Student: The target is holo-[acyl-carrier-protein] synthase from Chlorobiaceae: MAIVQEIGMDIINVDRIRTSCNRYGDRFLMKILTENEIALCRKKADMTQSVAARFAAKEALSKALGCGISKQFNWHSVEILNNPEGKPFVRVIDKHSPLSEASISISLSHDKQYATAVVLVS

The starting antibody Fv, numbered sequentially along each chain, is: VH: EVQLVQSGAEVKKPGSSVKVSCKASGYTFTSYLYSWVRQAPGQGLEWMGEIDPKKDTTYYAQKFQGRVTITADESTSTAYMELSSLRSEDTAVYYCARGSKDSPPSFGYWGQGTLVTVSS VL: NFMLTQPHSVSESPGKTVTISCTRSSGNIGHDDVQWYQQRPGSAPTTVIYRNNKRPSGVPDRFSGSIDSSSNSASLTISGLKTEDEADYYCQSYDFRSQDLVFGGGTKLTVL

Predicted structure:
């Protein structure tokens, strides 16, 4: 039985993500997402909402770790993917991350204006 | 060689407008972004806005929204900045800067600057 | 917009090392890349560091950049100071919330 040790949450305005995508294009996407995440988001009807949700998820993880986006945890330390049923999950890429031995649960939600993420680290 | 050459110094009265040009050479004009940055005498740098000439899209700093218009002419490889309703505090050197495709951009090449003096 | 706060001036002797700080007032310094510009009197700025710690071609490796999340700041470090390094230095970042580019207030470096 896992005991939750840390929780993180974030909310982001989808229009801020849309503006950055329009302004900077793929360079912005590659800054904050892995190639796998970009490919996944491009399959979505509204790519911007899916990008915003993953941005919020990575912010939420940085808050749960207490370090922010930093050397210990950056935009590419993890990726947020979907299983075949569409449920989001976190894959840890950076083996040196504090998350490499953690159990991570995630929930994402969004509408046209906002995307949110909640993460539990145990 | 990459060059950004700006129009000459101007003296303006309060309430008027100024339009500064920035002619690019030595590369493909539409491959980059163009920002305008000003510097009042003895003061720091202040970002005013940018244009993507390929998309013909602009973004303005909140402080200048409604007073600044940034345009570009692909046929002459020239960016323009027009500032209206001039006040004495608008006295500054106005720079154009070529923005990289980074997020955020870096400004590797700058024009020589254009002094705009606003006095009655 | 967040603010980027720099010391007004710093000074150091030739051959020594100086560090210029750039502290972000809100949000995390690591969110948005930091650039550094050098401006000599009467001249336009030039880039010495981009994307936190990268040097453009032609910039000596005695210029280095870093970020530190514990102090919420970026730093420009210049080792082996030369008289030609005497200039104003500006940090710059991007405010994702306002979508504005933000400059620090600038630091005058004097080489004595």
């Amino acid at each position: 039985m896992a005991i939750v040790q840390e929780i993180g949450m974030d909310i982001i305005n989808v229009d801020r993500i849309r503006t950055s995508c329009n302004r900077y294009g793929d360079r912005f996407l590659m800054k904050i997402l892995t190639e796998n995440e970009i490919a996944l988001c491009r399959k979505k009807a509204d790519m911007t909402q899916s990008v915003a949700a993953r941005f919020a998820a990575k912010e939420a993880l940085s808050k749960a770790l207490g370090c922010g986006i930093s050397k210990q945890f950056n935009w590419h330390s993890v990726e947020i993917l979907n299983n075949p049923e569409g449920k989001p999950f976190v894959r840890v890429i950076d083996k040196h991350s504090p998350l490499s031995e953690a159990s991570i649960s995630i929930s994402l939600s969004h509408d046209k204006q906002y995307a949110t993420a909640v993460v539990l680290v145990s | 060689e990459v060059q950004l050459v700006q129009s000459g110094a101007e003296v303006k009265k309060p309430g008027s407008s100024v339009k500064v040009s920035c002619k690019a050479s030595g590369y493909t004009f539409t491959s980059y972004l163009y920002s305008w940055v000003r510097q009042a005498p003895g003061q720091g740098l202040e970002w005013m806005g940018e244009i993507d000439p390929k998309k013909d899209t602009t973004y303005y700093a909140q402080k200048f929204q409604g007073r600044v218009t940034i345009t570009a002419d692909e046929s002459t490889s020239t960016a323009y900045m027009e500032l209206s309703s001039l006040r004495s505090e608008d006295t500054a050197v106005y720079y154009c800067a070529r923005g990289s495709k980074d997020s955020p951009p870096s400004f590797g090449y700058w024009g020589q600057g254009t002094l705009v003096t606003v006095s009655s | 917009n967040f603010m980027l706060t720099q010391p007004h001036s710093v000074s150091e002797s030739p051959g020594k090392t100086v560090t210029i700080s750039c502290t972000r007032s809100s949000g995390n310094i690591g969110h948005d890349d930091v650039q550094w510009y050098q401006q000599r009197p009467g001249s336009a700025p030039t880039t010495v560091i981009y994307r936190n710690n990268k040097r453009p071609s032609g910039v000596p490796d005695r210029f280095s950049g870093s970020i530190d999340s514990s102090s919420n700041s970026a730093s420009l470090t210049i080792s082996g100071l030369k008289t030609e390094d005497e200039a104003d230095y500006y940090c710059q970042s991007y405010d994702f919330r306002s979508q504005d580019l933000v400059f620090g207030g600038g630091t005058k470096l004097t080489v004595l």

Tutor: Every structure and binding effect here is a computed prediction, not an experimental result.

Student: The first candidate combines VL H31L, F96Y and Q99N. How does it fare?

Tutor: It comes out ahead in the prediction and becomes the current lead. In CDR-L1, VL L31 gives up histidine's hydrogen bonds to target K31 and E59 but nestles against target F73, N74 and W75, a largely aromatic patch that plausibly suits leucine. In CDR-L3, VL Y96 keeps only target F28 and F55 as partners, while the shorter VL N99 adds hydrogen bonds to target S20 and the R16 backbone. No swap can take sole credit.

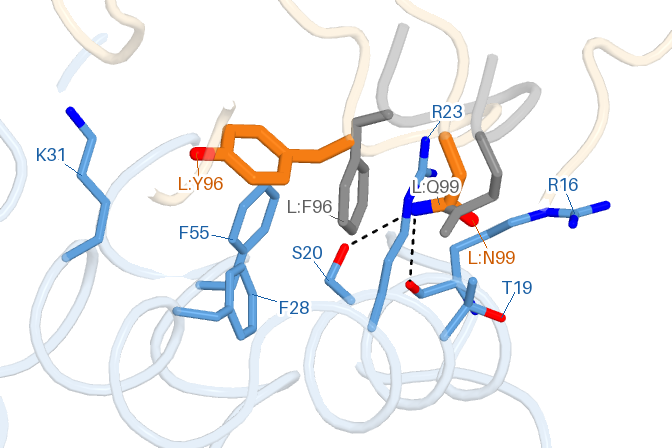
VL F96Y and Q99N near target R16, S20, F28 and F55, with old side chains gray, new ones orange and target residues blue. Each close-up shows one of several predicted models, with close polar atoms joined by dashes; the text follows the consensus of the predictions, so the two can differ.

Student: What about VH S103A with VL L31Y and D32E?

Tutor: That is inferior to the current lead by the score. VH A103 trades target F28 for R27 and K31, VL Y31 keeps leucine's partners, and neither acid at VL 32 steadily reaches the target. These contacts don't clearly explain the drop.

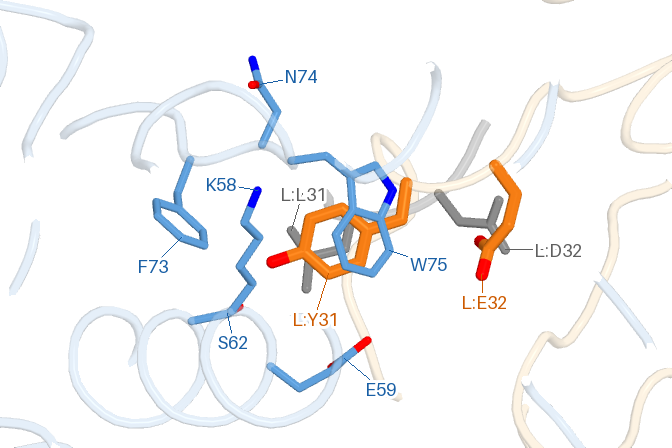
VL L31Y and D32E with target E59, F73, N74 and W75.

Student: And VH E50L with VL G30Y and S98A?

Tutor: It comes out far behind, with no reliably predicted placement. Leucine cannot keep the salt bridge from VH E50 to target R23, and tyrosine may crowd target F73 and N74, which VL G30 just brushes. VL S98 has only a faint contact to lose, with target R16.

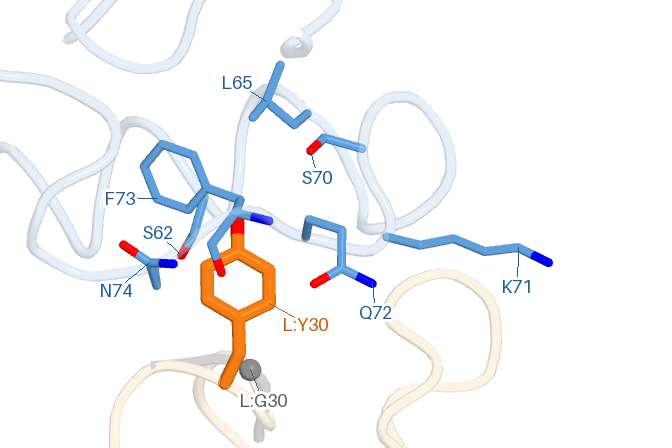
VL G30Y overlaid on the lead's pose, near target F73 and N74.

Student: How do VH K101D, VL Y96H and VL R97F do together?

Tutor: By the score they are far inferior, and the binding geometry is uncertain. In the lead, VL R97 pairs with target D10, and VL Y96 rests against target F28 and F55. Removing that charge and making the neighboring ring smaller and more polar could both hurt. VH K101 bonds to target R27 only through its backbone.

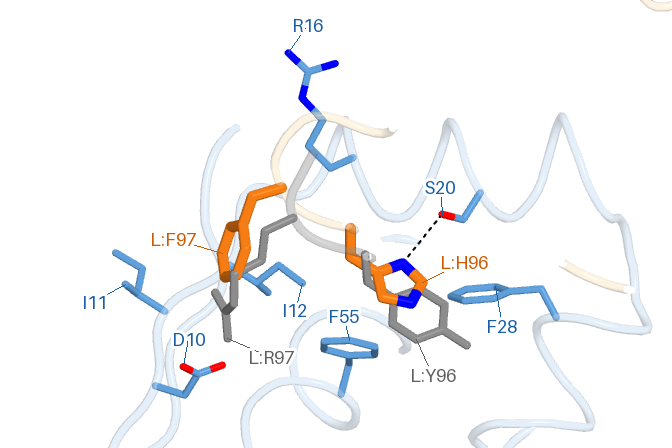
VL Y96H and R97F with target D10, I12, F28 and F55.

Student: What happens with VH K55A and VL Y94P?

Tutor: The pair comes out behind. VL P94 loses tyrosine's hydrogen bond to target S20 and most of its contact with target Y24. VH A55 drops glancing contacts with target N22 and R23. The binder also shifts, and VL L31 loses its backbone bond to target W75.

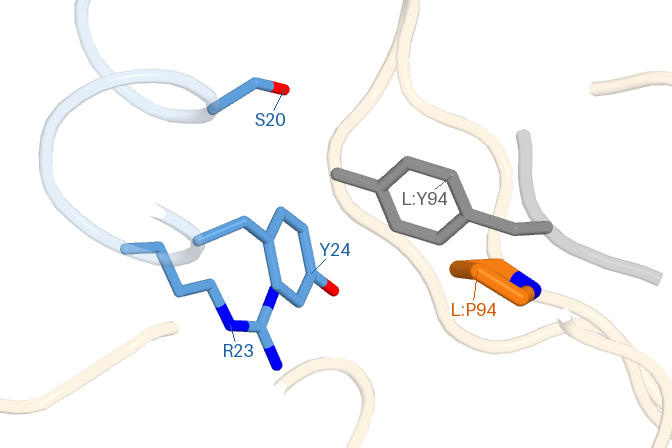
VL Y94P beside target S20, R23 and Y24.

Student: Next, VH K101Q with VL R97E?

Tutor: This one is inferior by the score. VH Q101 preserves the backbone bond to target R27, but VL E97 loses the salt bridge to target D10, the bond to I11 and the packing with I12. An acid is probably a poor match near that aspartate.

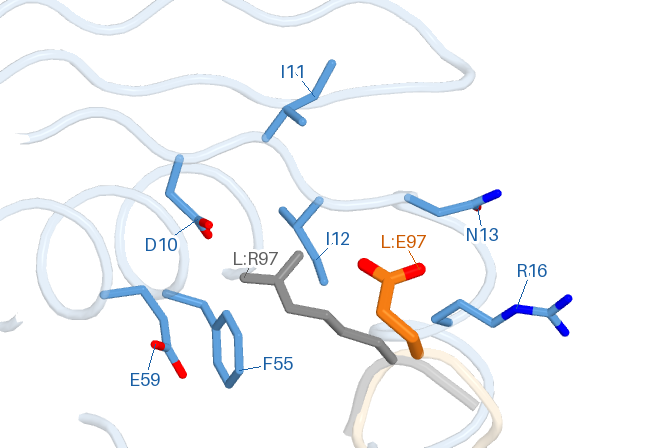
VL R97E with target D10, I11, I12 and R16.

Student: What do VL L31G and Y96F give?

Tutor: They fall far behind in the prediction. VL G31 keeps the backbone bond to target W75 but has no side chain to lay against target E59, F73, N74 and W75. VL F96 still meets target F28 and F55 and adds K31, so the missing leucine is the likelier cause.

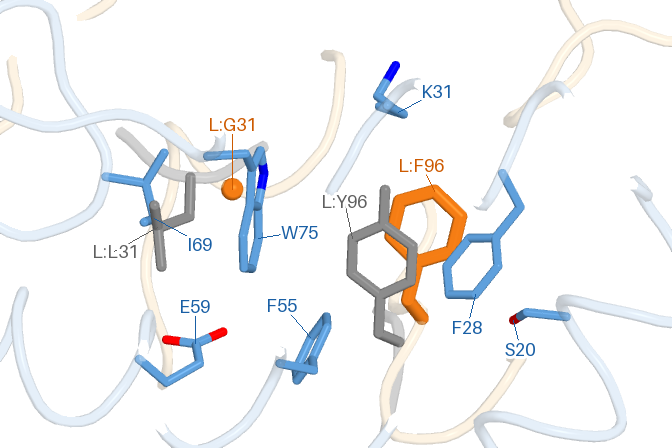
VL L31G and Y96F with target F28, F55, E59 and W75.

Student: How about VL N28Y and N99Q?

Tutor: The candidate is far inferior by the score and cannot be placed with confidence. In the lead, VL N28 hydrogen-bonds to target S62, and VL N99 to target R16, S20 and R23. Larger side chains may fit these spots poorly.

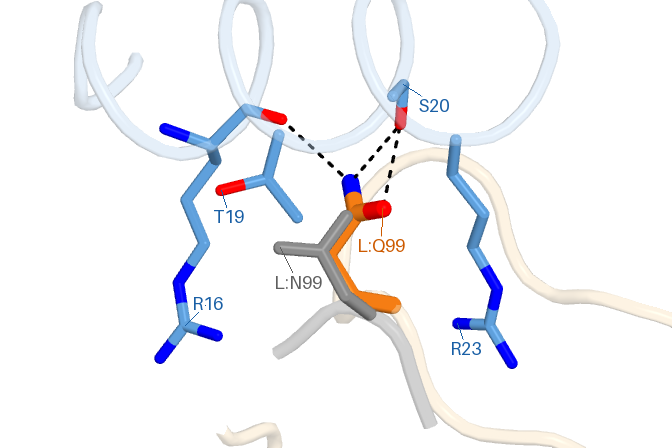
VL N99Q with target R16, T19, S20 and R23.

Student: And VL G30A with N99S?

Tutor: It comes out behind. VL S99 retains only the backbone bond to target R23, perhaps being too short to reach target R16, T19 and S20. VL A30 grazes target K31 instead of F73 and N74, and VL R51 now sits near the like-charged target R27.

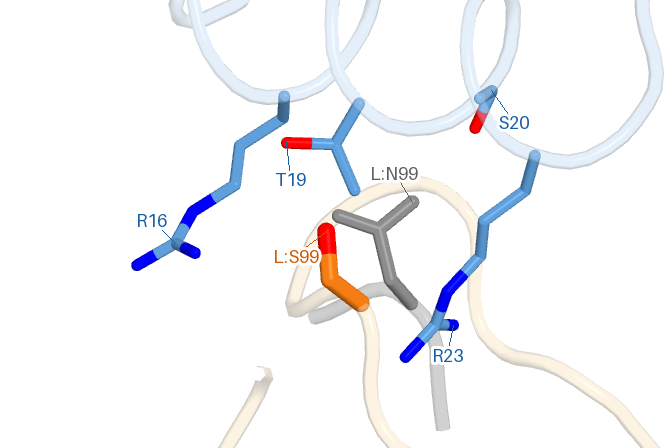
VL N99S with target R16, T19, S20 and R23.

Student: What of VL L31I with N99Q?

Tutor: The prediction puts it far behind, without a trustworthy pose. Isoleucine branches nearer the backbone, which may spoil the fit against target F73 and W75, while glutamine may forfeit asparagine's bonds to target R16 and S20. The effects can't be separated.

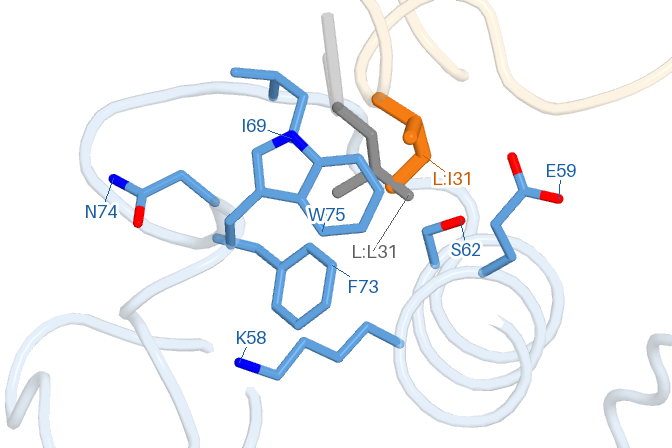
VL L31I with target E59, F73, N74 and W75.

Student: Where do VL R97L and S98G land?

Tutor: Far behind the current lead in the prediction. VL L97 cannot form the salt bridge to target D10 and lies instead against target R16, F28 and F55, while VL G98 loses a light touch on target R16. The binder shifts and gives up hydrogen bonds to target S62 and W75, suggesting that the arginine helps anchor it.

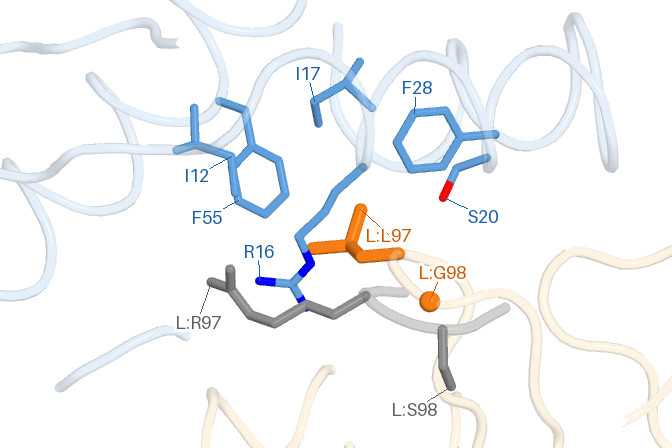
VL R97L and S98G near target R16, F28 and F55, with the old binder laid onto the new pose.

Student: Suppose VH Y59D joins VL D32L and R97K?

Tutor: That is far inferior by the score, and its placement is unresolved. It removes the VH Y59 ring that lies against target T19 and R23. Lysine keeps the charge of VL R97 but may not span target D10 and I11 as arginine does. VL D32 has no steady contact to lose.

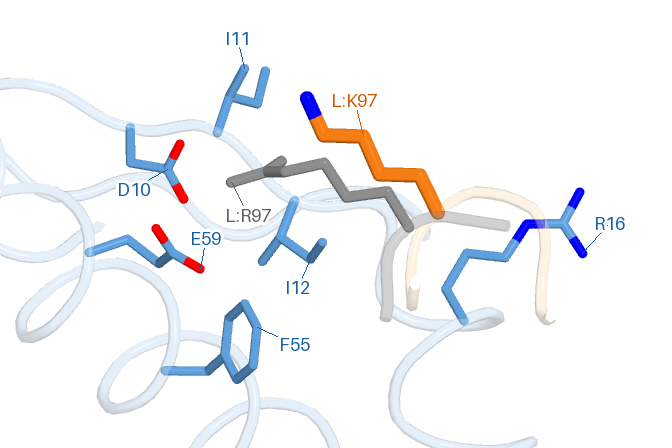
VL R97K overlaid on the lead's pose, near target D10, I11 and I12.

Student: How do VL N53D and N99D compare?

Tutor: They come out behind. VL D99 still bonds to target S20 and R23 but loses the R16 backbone, probably because aspartate lacks asparagine's hydrogen-bond donor. VL Y94 also loses its bond to target S20. VL 53 makes no lasting contact either way.

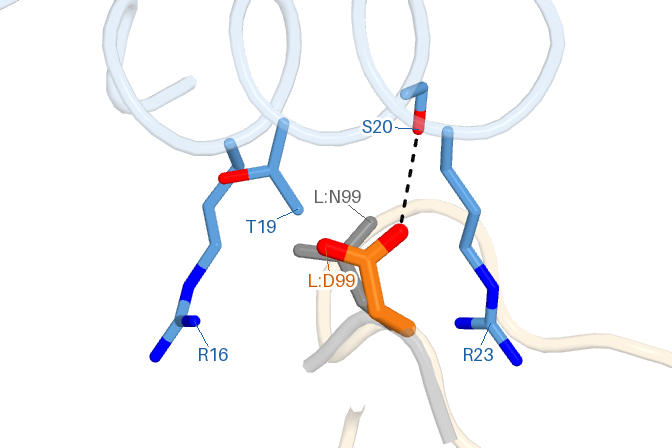
VL N99D with target R16, T19, S20 and R23.

Student: And VH D102E with VL D33L?

Tutor: By the score it is inferior. Two salt bridges disappear: VH E102, though still acidic, only skims target Y24 and R27, and VL L33 touches target K31 without pairing with its charge. Either loss could matter.

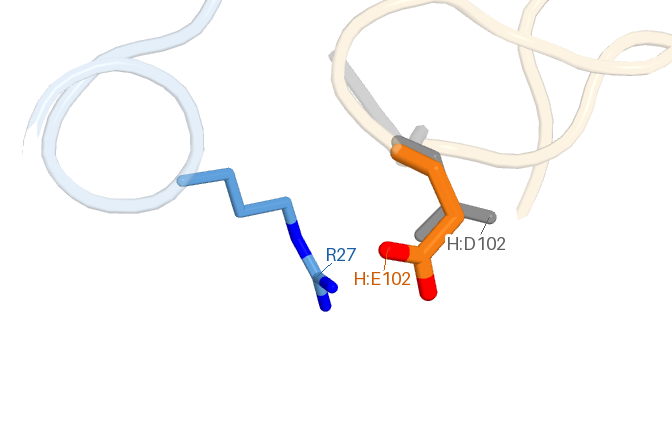
VH D102E beside target R27.

Student: What about VH K101R and VL Y94R?

Tutor: This candidate comes out far behind, with no dependable pose. Arginine at VL 94 replaces a ring that engages target S20 and Y24, and may be repelled by target R23. VH R101 keeps a positive charge near target R27, and its share is unclear.

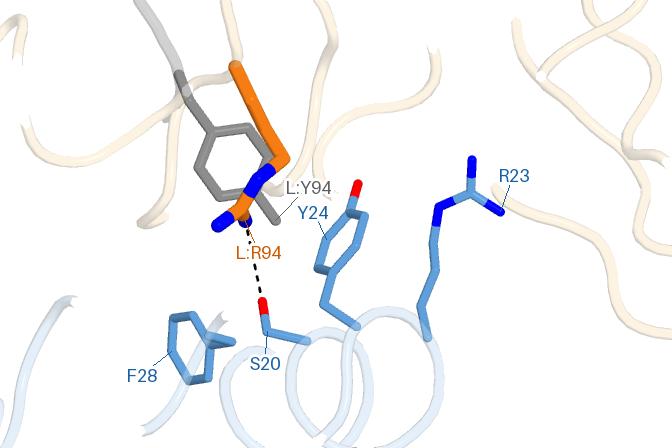
VL Y94R with target S20, R23, Y24 and F28.

Student: How does VH S31G with VL D32S fare?

Tutor: It is superior by the score and becomes the current lead. Neither position steadily touches the target before or after, and VL N28 loses its hydrogen bond to target S62, so the contacts don't account for the gain.

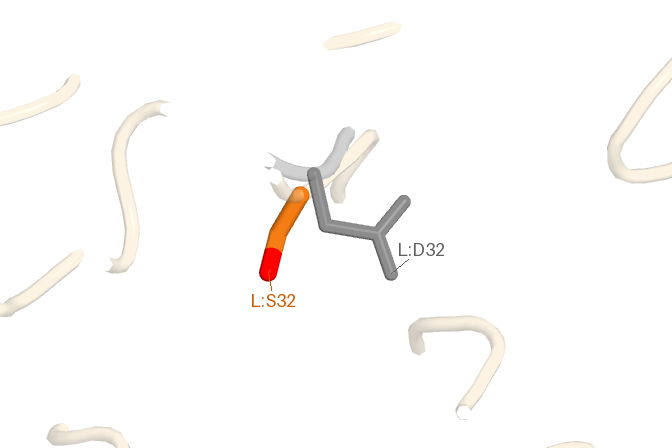
VL D32S, with no target residue close enough to be drawn.

Student: And VH S100H with K101E?

Tutor: The pair comes out ahead of that new lead, and both swaps are kept. In CDR-H3, VH 100 still has no steady partner, while VH E101 retains the backbone bond to target R27. An acid may suit that arginine's surroundings better than lysine, though neither swap appears alone. Elsewhere, VH E50 gains a hydrogen bond to target Y24.

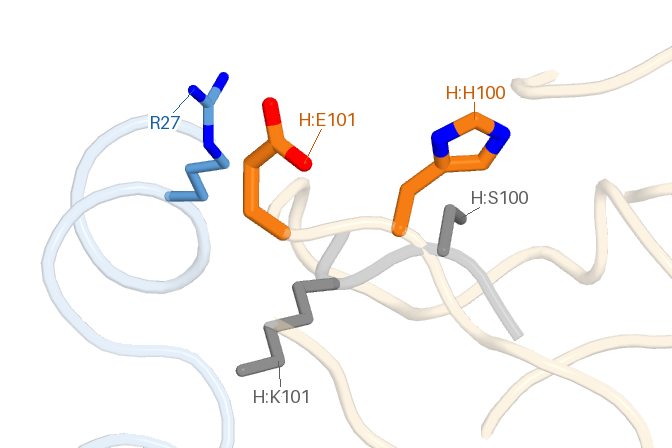
VH K101E and S100H near target R27.

Student: Which design is best overall?

Tutor: That last candidate, which is far superior to the start by the score and has a confidently predicted interface. It carries VH S31G, S100H and K101E with VL H31L, D32S, F96Y and Q99N: VH: EVQLVQSGAEVKKPGSSVKVSCKASGYTFTGYLYSWVRQAPGQGLEWMGEIDPKKDTTYYAQKFQGRVTITADESTSTAYMELSSLRSEDTAVYYCARGHEDSPPSFGYWGQGTLVTVSS VL: NFMLTQPHSVSESPGKTVTISCTRSSGNIGLSDVQWYQQRPGSAPTTVIYRNNKRPSGVPDRFSGSIDSSSNSASLTISGLKTEDEADYYCQSYDYRSNDLVFGGGTKLTVL

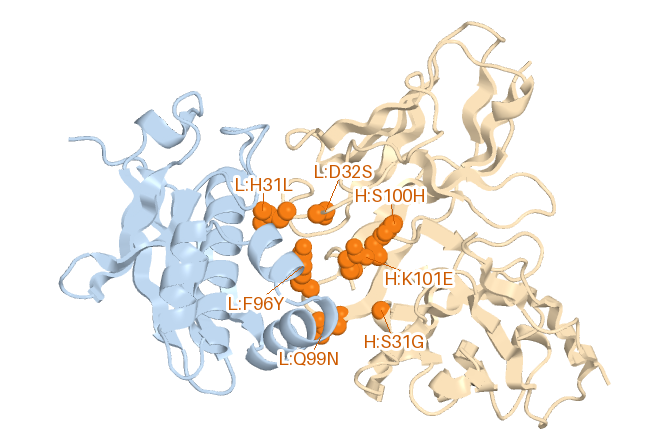
The final complex, with the target pale blue, the binder pale orange and side chains that differ from the start as orange spheres.

Student: So what does this target want from a binder?

Tutor: The predictions favor leucine at VL 31 against target F73 and W75, and a close-fitting CDR-L3: tyrosine at VL 94 for target S20 and Y24, a large aromatic ring at VL 96 for target F28 and F55, arginine at VL 97 for target D10 and I11, and asparagine at VL 99 for target R16 and S20. They also favor acids at VH 50 and VL 33 facing target R23 and K31, perhaps glutamate at VH 101 near target R27, and tyrosine at VH 59 against target T19 and R23.

Since the swaps come in groups, each preference is an inference. The predictions argue against stripping those salt bridges, removing the side chain at VL 31 or adding bulk at VL 28 and 30. Even conservative swaps such as VL L31I, R97K and N99Q appear only in candidates that come out far behind.